# Side-chain changes in a minibinder for a cold shock domain-containing protein

The target is a cold shock domain-containing protein from Actinomycetota.

Target sequence: MSSDLSASSTGVVTEFSDPSGLGVITDERGRQWPFHCVSLEDGTRTVEIGVRVSFVQGFRVARPEAVHIIRL

Starting binder sequence: MSLEEKERIIKNAVRFVAEYGEKFRDSVINYVVEIVKEMGLLKEPKLIEKFRERGKRRAKEKGSKELAEIYEEIVEKIRKAAQ

A model of the two together, with the target as the first chain:
């Protein structure tokens, strides 16, 4: 993360748990980004594994997370 | 982890619940409990009490009984998990 531009990243949802709303996006370089379903920009609470997304590299509560997640 | 970092996590958790808890109740509760576990904060009763008191203040400011219940459920789950 050397850029201070809020450039979007892309990846695929590779994990998601309905009870916690927690998931993982794996980006194009193989890095894993945890996320919470509150970050799904369309307001939905779930997302299927395998969906392509764009997201911003952000921070939640205690750790870096994917935020502003948009289904592609 | 320093005390300063732990207090920052507590402040962030309170704000996160205030912002999203009413809309995403159960998943927000589970997320915050999981973060407390992952960050090793289960055995920090003074910090959990700060979370409770700050959450209570936030719920009062919003006039939201539901938000108050959400904070209380989080505290209850954390304290049970700490046993």
């Amino acid at each position: 993360m050397s850029s201070d531009l809020s450039a979007s990243s892309t990846g695929v949802v590779t994990e998601f748990s309905d009870p916690s709303g927690l998931g993982v996006i794996t980006d194009e370089r193989g890095r894993q980004w945890p996320f919470h379903c509150v970050s799904l920009e369309d307001g939905t609470r779930t997302v299927e594994i395998g969906v392509r997304v764009s997201f911003v590299q952000g921070f939640r509560v205690a750790r870096p997370e994917a935020v502003h997640i948009i289904r592609l | 982890m320093s005390l300063e970092e732990k207090e920052r996590i507590i402040k962030n958790a309170v704000r996160f619940v205030a912002e999203y808890g009413e809309k995403f109740r159960d998943s927000v509760i589970n997320y915050v409990v999981e973060i407390v576990k992952e960050m090793g904060l289960l055995k920090e009763p003074k910090l959990i009490e700060k979370f409770r008191e700050r959450g209570k203040r936030r719920a009062k400011e919003k006039g939201s009984k539901e938000l108050a219940e959400i904070y209380e459920e989080i505290v209850e789950k954390i304290r049970k998990a700490a046993q």

All structures and binding changes here are computed predictions, not experimental observations.

## The loop and the two contact helices

Q: Is there any binding benefit from the binder changes F24Y and R54L?

A: Yes, a predicted benefit, and this design becomes the baseline, the best so far. In the binder's loop, Y24 lies against target C37, V38 and R45, just as phenylalanine does. Position 54, in helix 3, makes no lasting target contact either way. The contacts explain neither the gain nor which change supplies it.

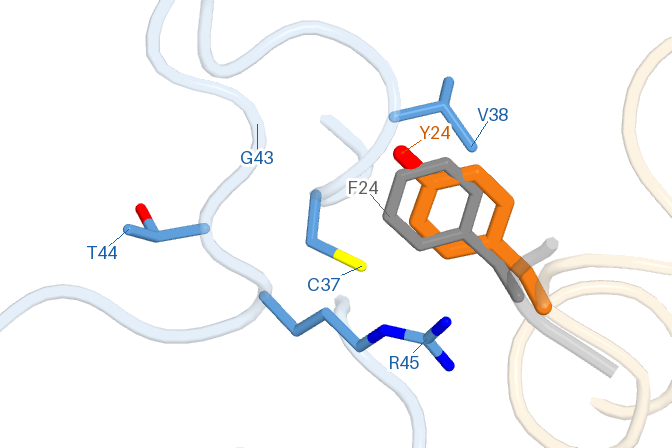
F24Y beside target C37, V38 and R45, with the old side chain gray, the new one orange and target residues blue. Each close-up shows one of several predicted models, with close polar atoms joined by dashes; the description keeps to bonds found in a majority of the models.

Q: How do A13W and M39F alter the way the binder recognises the target?

A: Predicted recognition worsens sharply, with no reliable bound arrangement. In the baseline, A13 in helix 1 grazes target V61, and M39 in helix 2 rests on target A62. Either larger ring may crowd this target loop. Both changes are dropped.

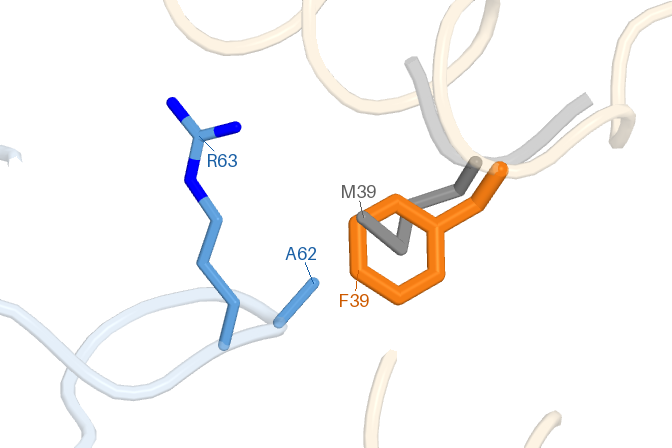
M39F near target A62 and R63.

Q: Tell me plainly, do Y31F and E38L help or harm binding?

A: They harm predicted binding badly and are discarded. In helix 2, F31 still touches target L22, H36 and V61 but, lacking the hydroxyl, loses tyrosine's hydrogen bond and packing with target E65. L38 gives up a salt bridge to target R63, and binder E34 slips off target L22. This step cannot separate those losses.

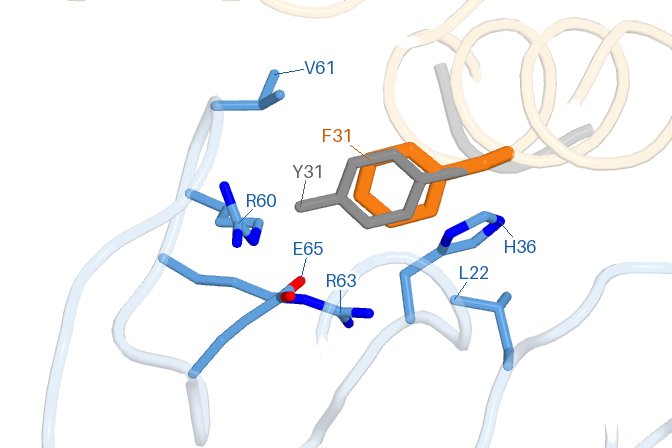
Y31F among target L22, H36, V61 and E65.

Q: Could you say whether the binder attaches better after N30L?

A: Yes, it is predicted to attach better, and L30 joins the baseline. This helix 2 position stays against target S20 but loses its hydrogen bond to the backbone of target P19. A bond from binder Y20 to target R60 also goes. Leucine may suit the helix better than asparagine does, since the contacts alone do not explain the gain.

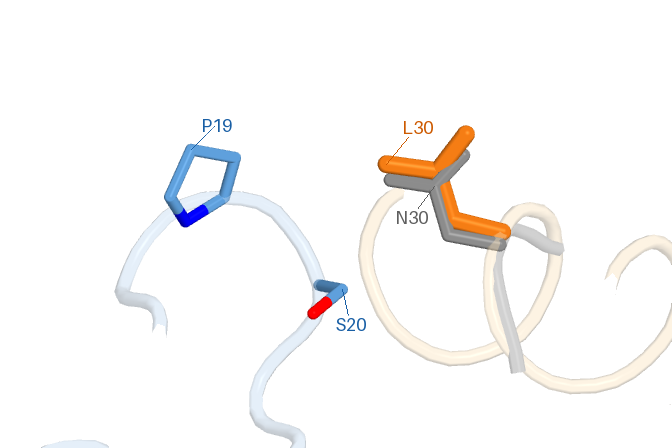
N30L beside target P19 and S20.

Q: Do Y20Q and E38V bring any binding benefit?

A: None. They are a large predicted liability, so the baseline stays. Q20 in helix 1 still meets target V38, though without an aromatic ring to cover it. V38 in the binder cannot form glutamate's salt bridge and only brushes target R63. Either change could be responsible.

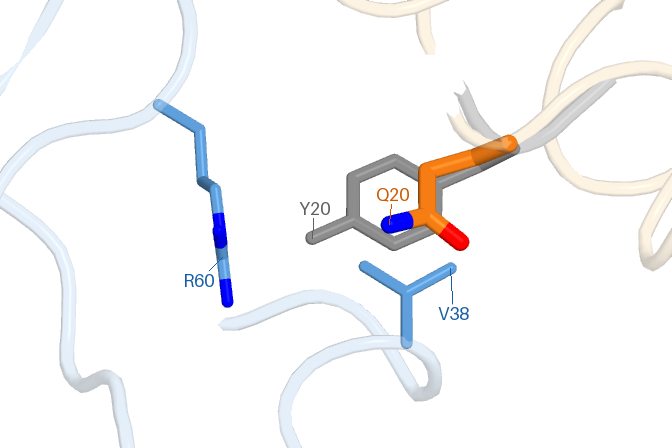
Y20Q near target V38 and R60.

## The aromatic residues and their neighbours

Q: What do Y24K and Y31R do to recognition of the target?

A: Recognition is predicted to worsen greatly, and no dependable complex emerges. Flexible, positive side chains replace the ring against target C37, V38 and R45 and the ring against target L22, H36, V61 and E65. They probably suit these partly nonpolar surfaces poorly, and neither is kept.

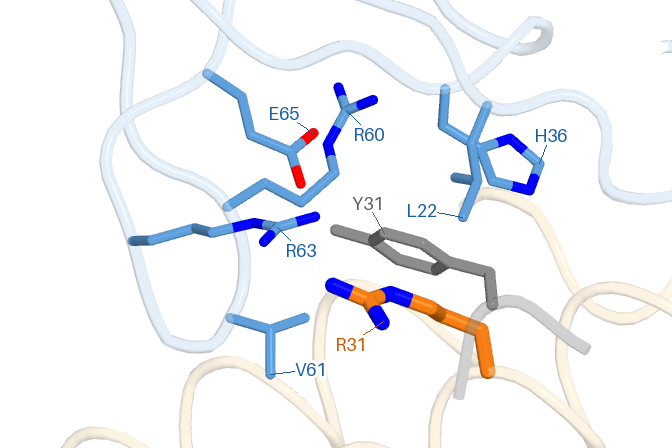
Y31R with target L22, H36, V61 and E65.

Q: Plainly, do Y31Q and E34F help or harm?

A: They do severe harm to predicted binding, leaving the binder's placement uncertain. Glutamine can form hydrogen bonds but lacks Y31's broad ring. Phenylalanine adds bulk where E34, also in helix 2, only skims target L22. Either could upset the fit, and the baseline stands.

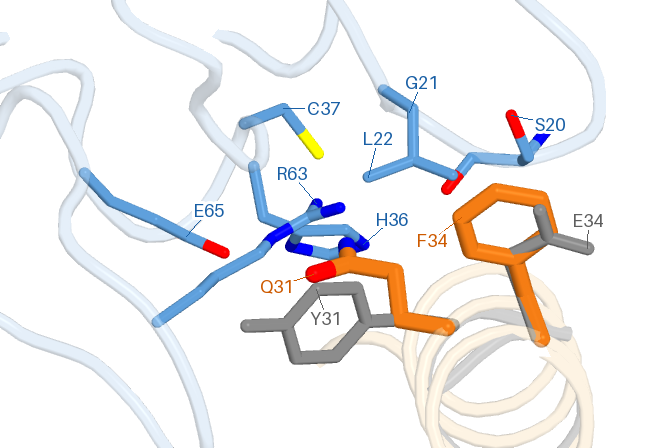
Y31Q and E34F, laid onto the earlier design's pose, near target L22, H36 and E65.

Q: Would you say the binder attaches better after Y20P and E38R?

A: No, it is expected to attach far less well, and both are rejected. P20 still touches target V38, but proline may distort helix 1. R38 puts a positive charge close to target R63, plausibly turning an attraction into repulsion.

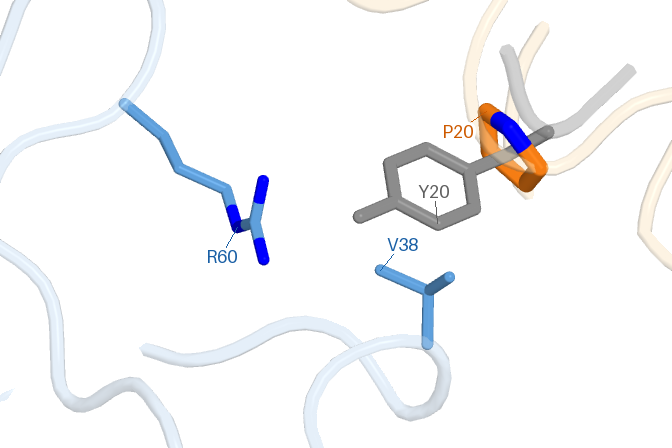
Y20P near target V38 and R60.

Q: Is there a binding benefit from N12V and V28Y?

A: None. The pair is a major predicted liability, yields no trustworthy pose and is dropped. N12 in helix 1 lies on target V61 and hydrogen-bonds to its backbone, a bond valine's side chain cannot make. V28 in helix 2 only just reaches target H36, and tyrosine may be too large there.

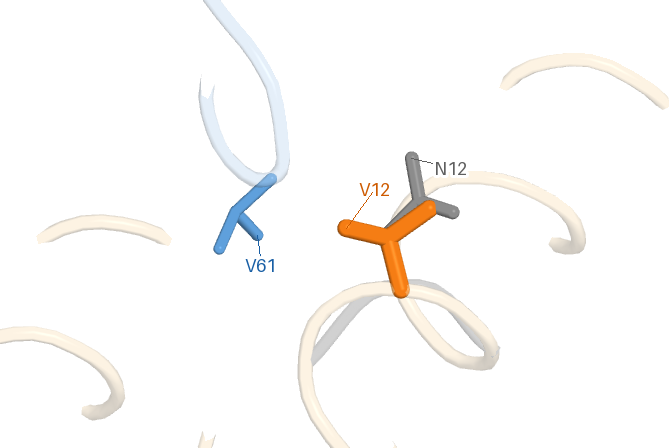
N12V, laid onto the earlier design's pose, beside target V61.

Q: How do F16M and Y24H affect recognition?

A: Predicted recognition worsens, and the baseline is retained. M16 in helix 1 keeps phenylalanine's contacts with target V38, R60 and V61. The smaller H24 holds target V38 but loses C37 and R45. Reduced aromatic coverage at either position may be the cost.

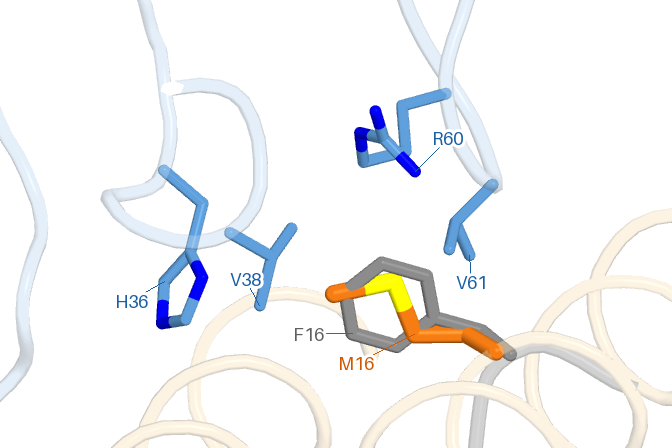
F16M among target H36, V38, R60 and V61.

Q: Tell me plainly, do K23M and Y31I help or harm?

A: They harm predicted binding heavily, giving no reliable pose, and are set aside. K23, at the end of helix 1, bonds to target R45 through a backbone hydrogen bond, which methionine could in principle preserve. Suspicion falls more on I31, which has neither tyrosine's ring nor its hydroxyl for target E65.

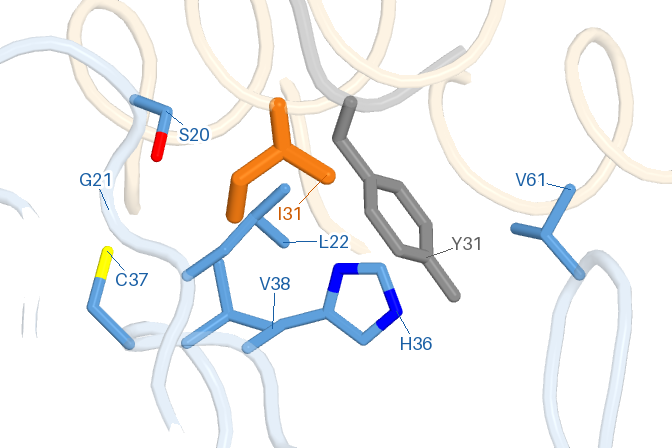
Y31I near target L22, H36 and V61.

Q: Could you say whether attachment improves with F16E and Y31F?

A: No, modelled attachment is much poorer, with no convincing complex, so neither is kept. E16 brings a negative charge where a ring covers target V38, R60 and V61, which is probably costly beside the valines. F31 again lacks the hydroxyl that bonds to target E65.

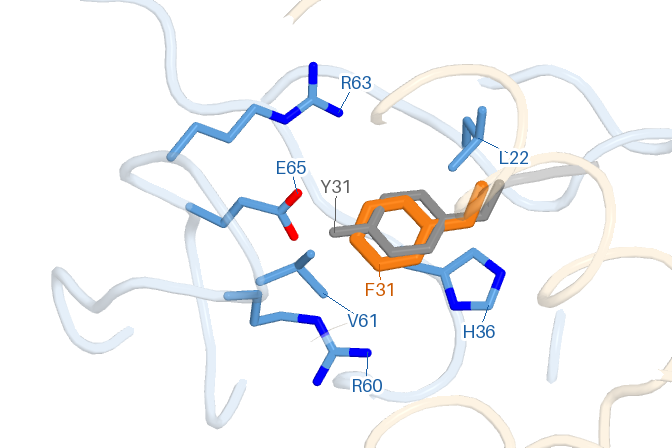
Y31F with target L22, H36, V61 and E65.

## Around target S20, H36, R45 and R63

Q: Any binding benefit from K23D and L30S?

A: No predicted benefit and no harm, so the baseline stays. D23 keeps the backbone hydrogen bond to target R45 despite the reversed charge. S30 still touches target S20, and binder Y20 regains its bond to target R60. Both positions may be tolerant, or the effects may cancel.

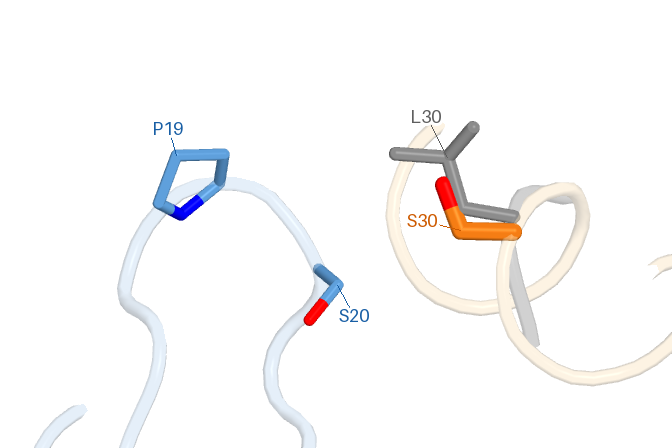
L30S beside target P19 and S20.

Q: How is recognition altered by Y20E and K23L?

A: Computed recognition worsens greatly, and both are discarded. E20 still meets target V38, and L23 keeps the backbone bond to target R45, so the contacts do not explain the drop. Losing Y20's ring is a plausible cause, as this feature is shared with the Y20Q and Y20P steps.

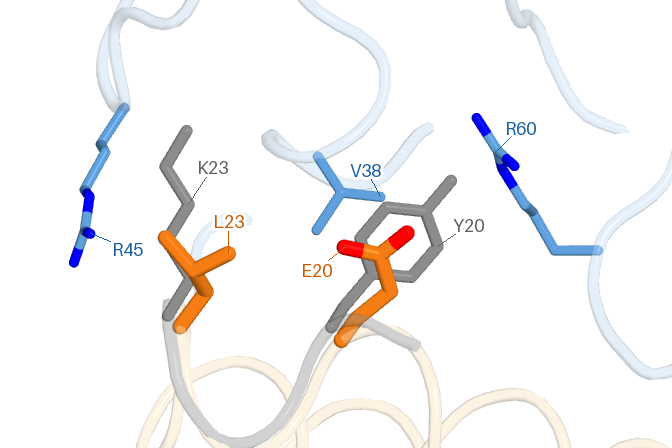
Y20E and K23L near target V38, R45 and R60.

Q: Put plainly, does F16Y help or harm?

A: Neither, really, as predicted binding is about the same and the baseline holds. Y16 keeps the contacts with target V38, R60 and V61 and adds a hydrogen bond to target H36. However, binder Y24 leaves target C37 and binder S27 leaves target S20, perhaps offsetting the new bond.

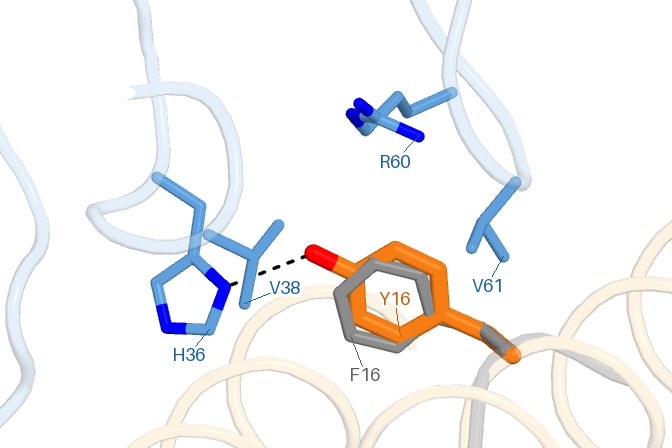
F16Y with target H36, V38, R60 and V61.

Q: Would you say the binder attaches better with F16Y and S27A together?

A: Yes, it is predicted to attach better, and both enter the baseline. Y16 now packs against target H36 as well as bonding to it, while binder Y24 again leaves target C37. A27 in helix 2 gives up target S20 but keeps the backbone hydrogen bond to target H36. Since F16Y alone is neutral, S27A makes the difference in this pairing, perhaps by steadying the helix or letting Y16 settle closer.

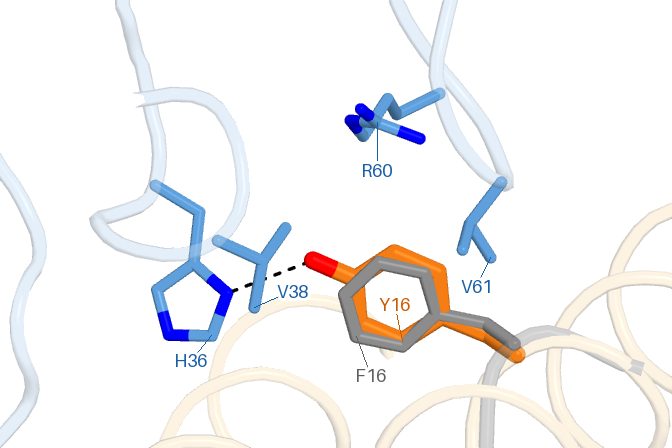
F16Y among target H36, V38, R60 and V61.

Q: Is there any binding benefit from K23R and E38L?

A: Yes, a predicted benefit, and both are carried forward. In this baseline K23 has no lasting target contact, whereas arginine hydrogen-bonds to the backbone of target G43. L38 loses the salt bridge and only brushes target R63. Their separate effects are unknown, but the bridge appears dispensable here, which points to Y31F as the likelier problem in the earlier step with E38L.

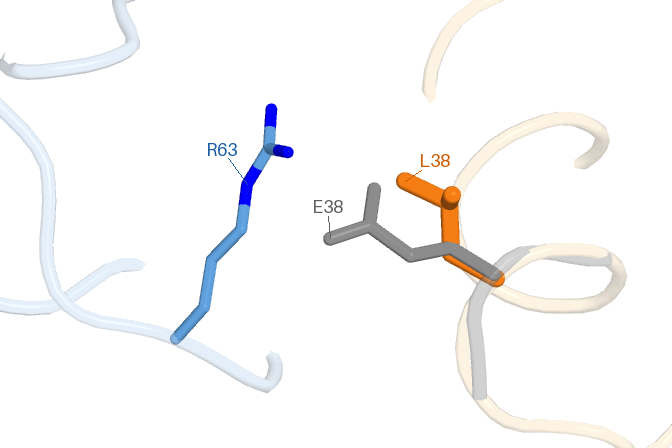
E38L beside target R63.

## What this target wants from a binder

The best design carries F16Y, K23R, F24Y, S27A, N30L, E38L and R54L. It is predicted to bind far better than the starting design, with a confidently modelled interface.

Final binder sequence: MSLEEKERIIKNAVRYVAEYGERYRDAVILYVVEIVKLMGLLKEPKLIEKFRELGKRRAKEKGSKELAEIYEEIVEKIRKAAQ

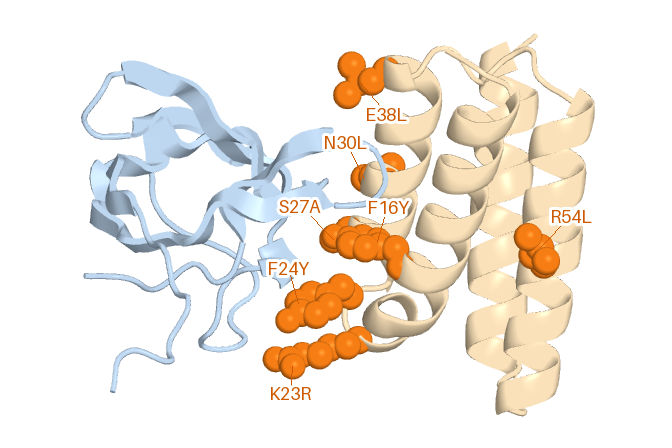
The final complex, with the target pale blue, the binder pale orange and side chains that differ from the start as orange spheres.

The predictions favor aromatic binder residues over the target surface around H36, V38, R60 and V61. Y31 spans target L22, H36 and V61 and bonds to E65. Y16 covers target V38, R60 and V61 and bonds to H36. Y20 and Y24 flank target V38, with Y20 also bonding to R60. Every step replacing Y31 or Y20 fares far worse, although each includes a second change.

Around these rings, the predictions favor a small A27 alongside Y16, leucine at 30 against target P19 and S20, and, as a pair, L38 and an R23 that reaches the target's backbone. They also support keeping N12 for its bond to target V61, with nonpolar I9 and M39 on target A62 and I35 on target R63.

They argue against replacing the aromatic rings with charged or smaller side chains, adding bulk at 13, 28, 34 or 39, placing proline in helix 1, or facing target R63 with a positive charge. These warnings all come from paired changes, so each is an inference.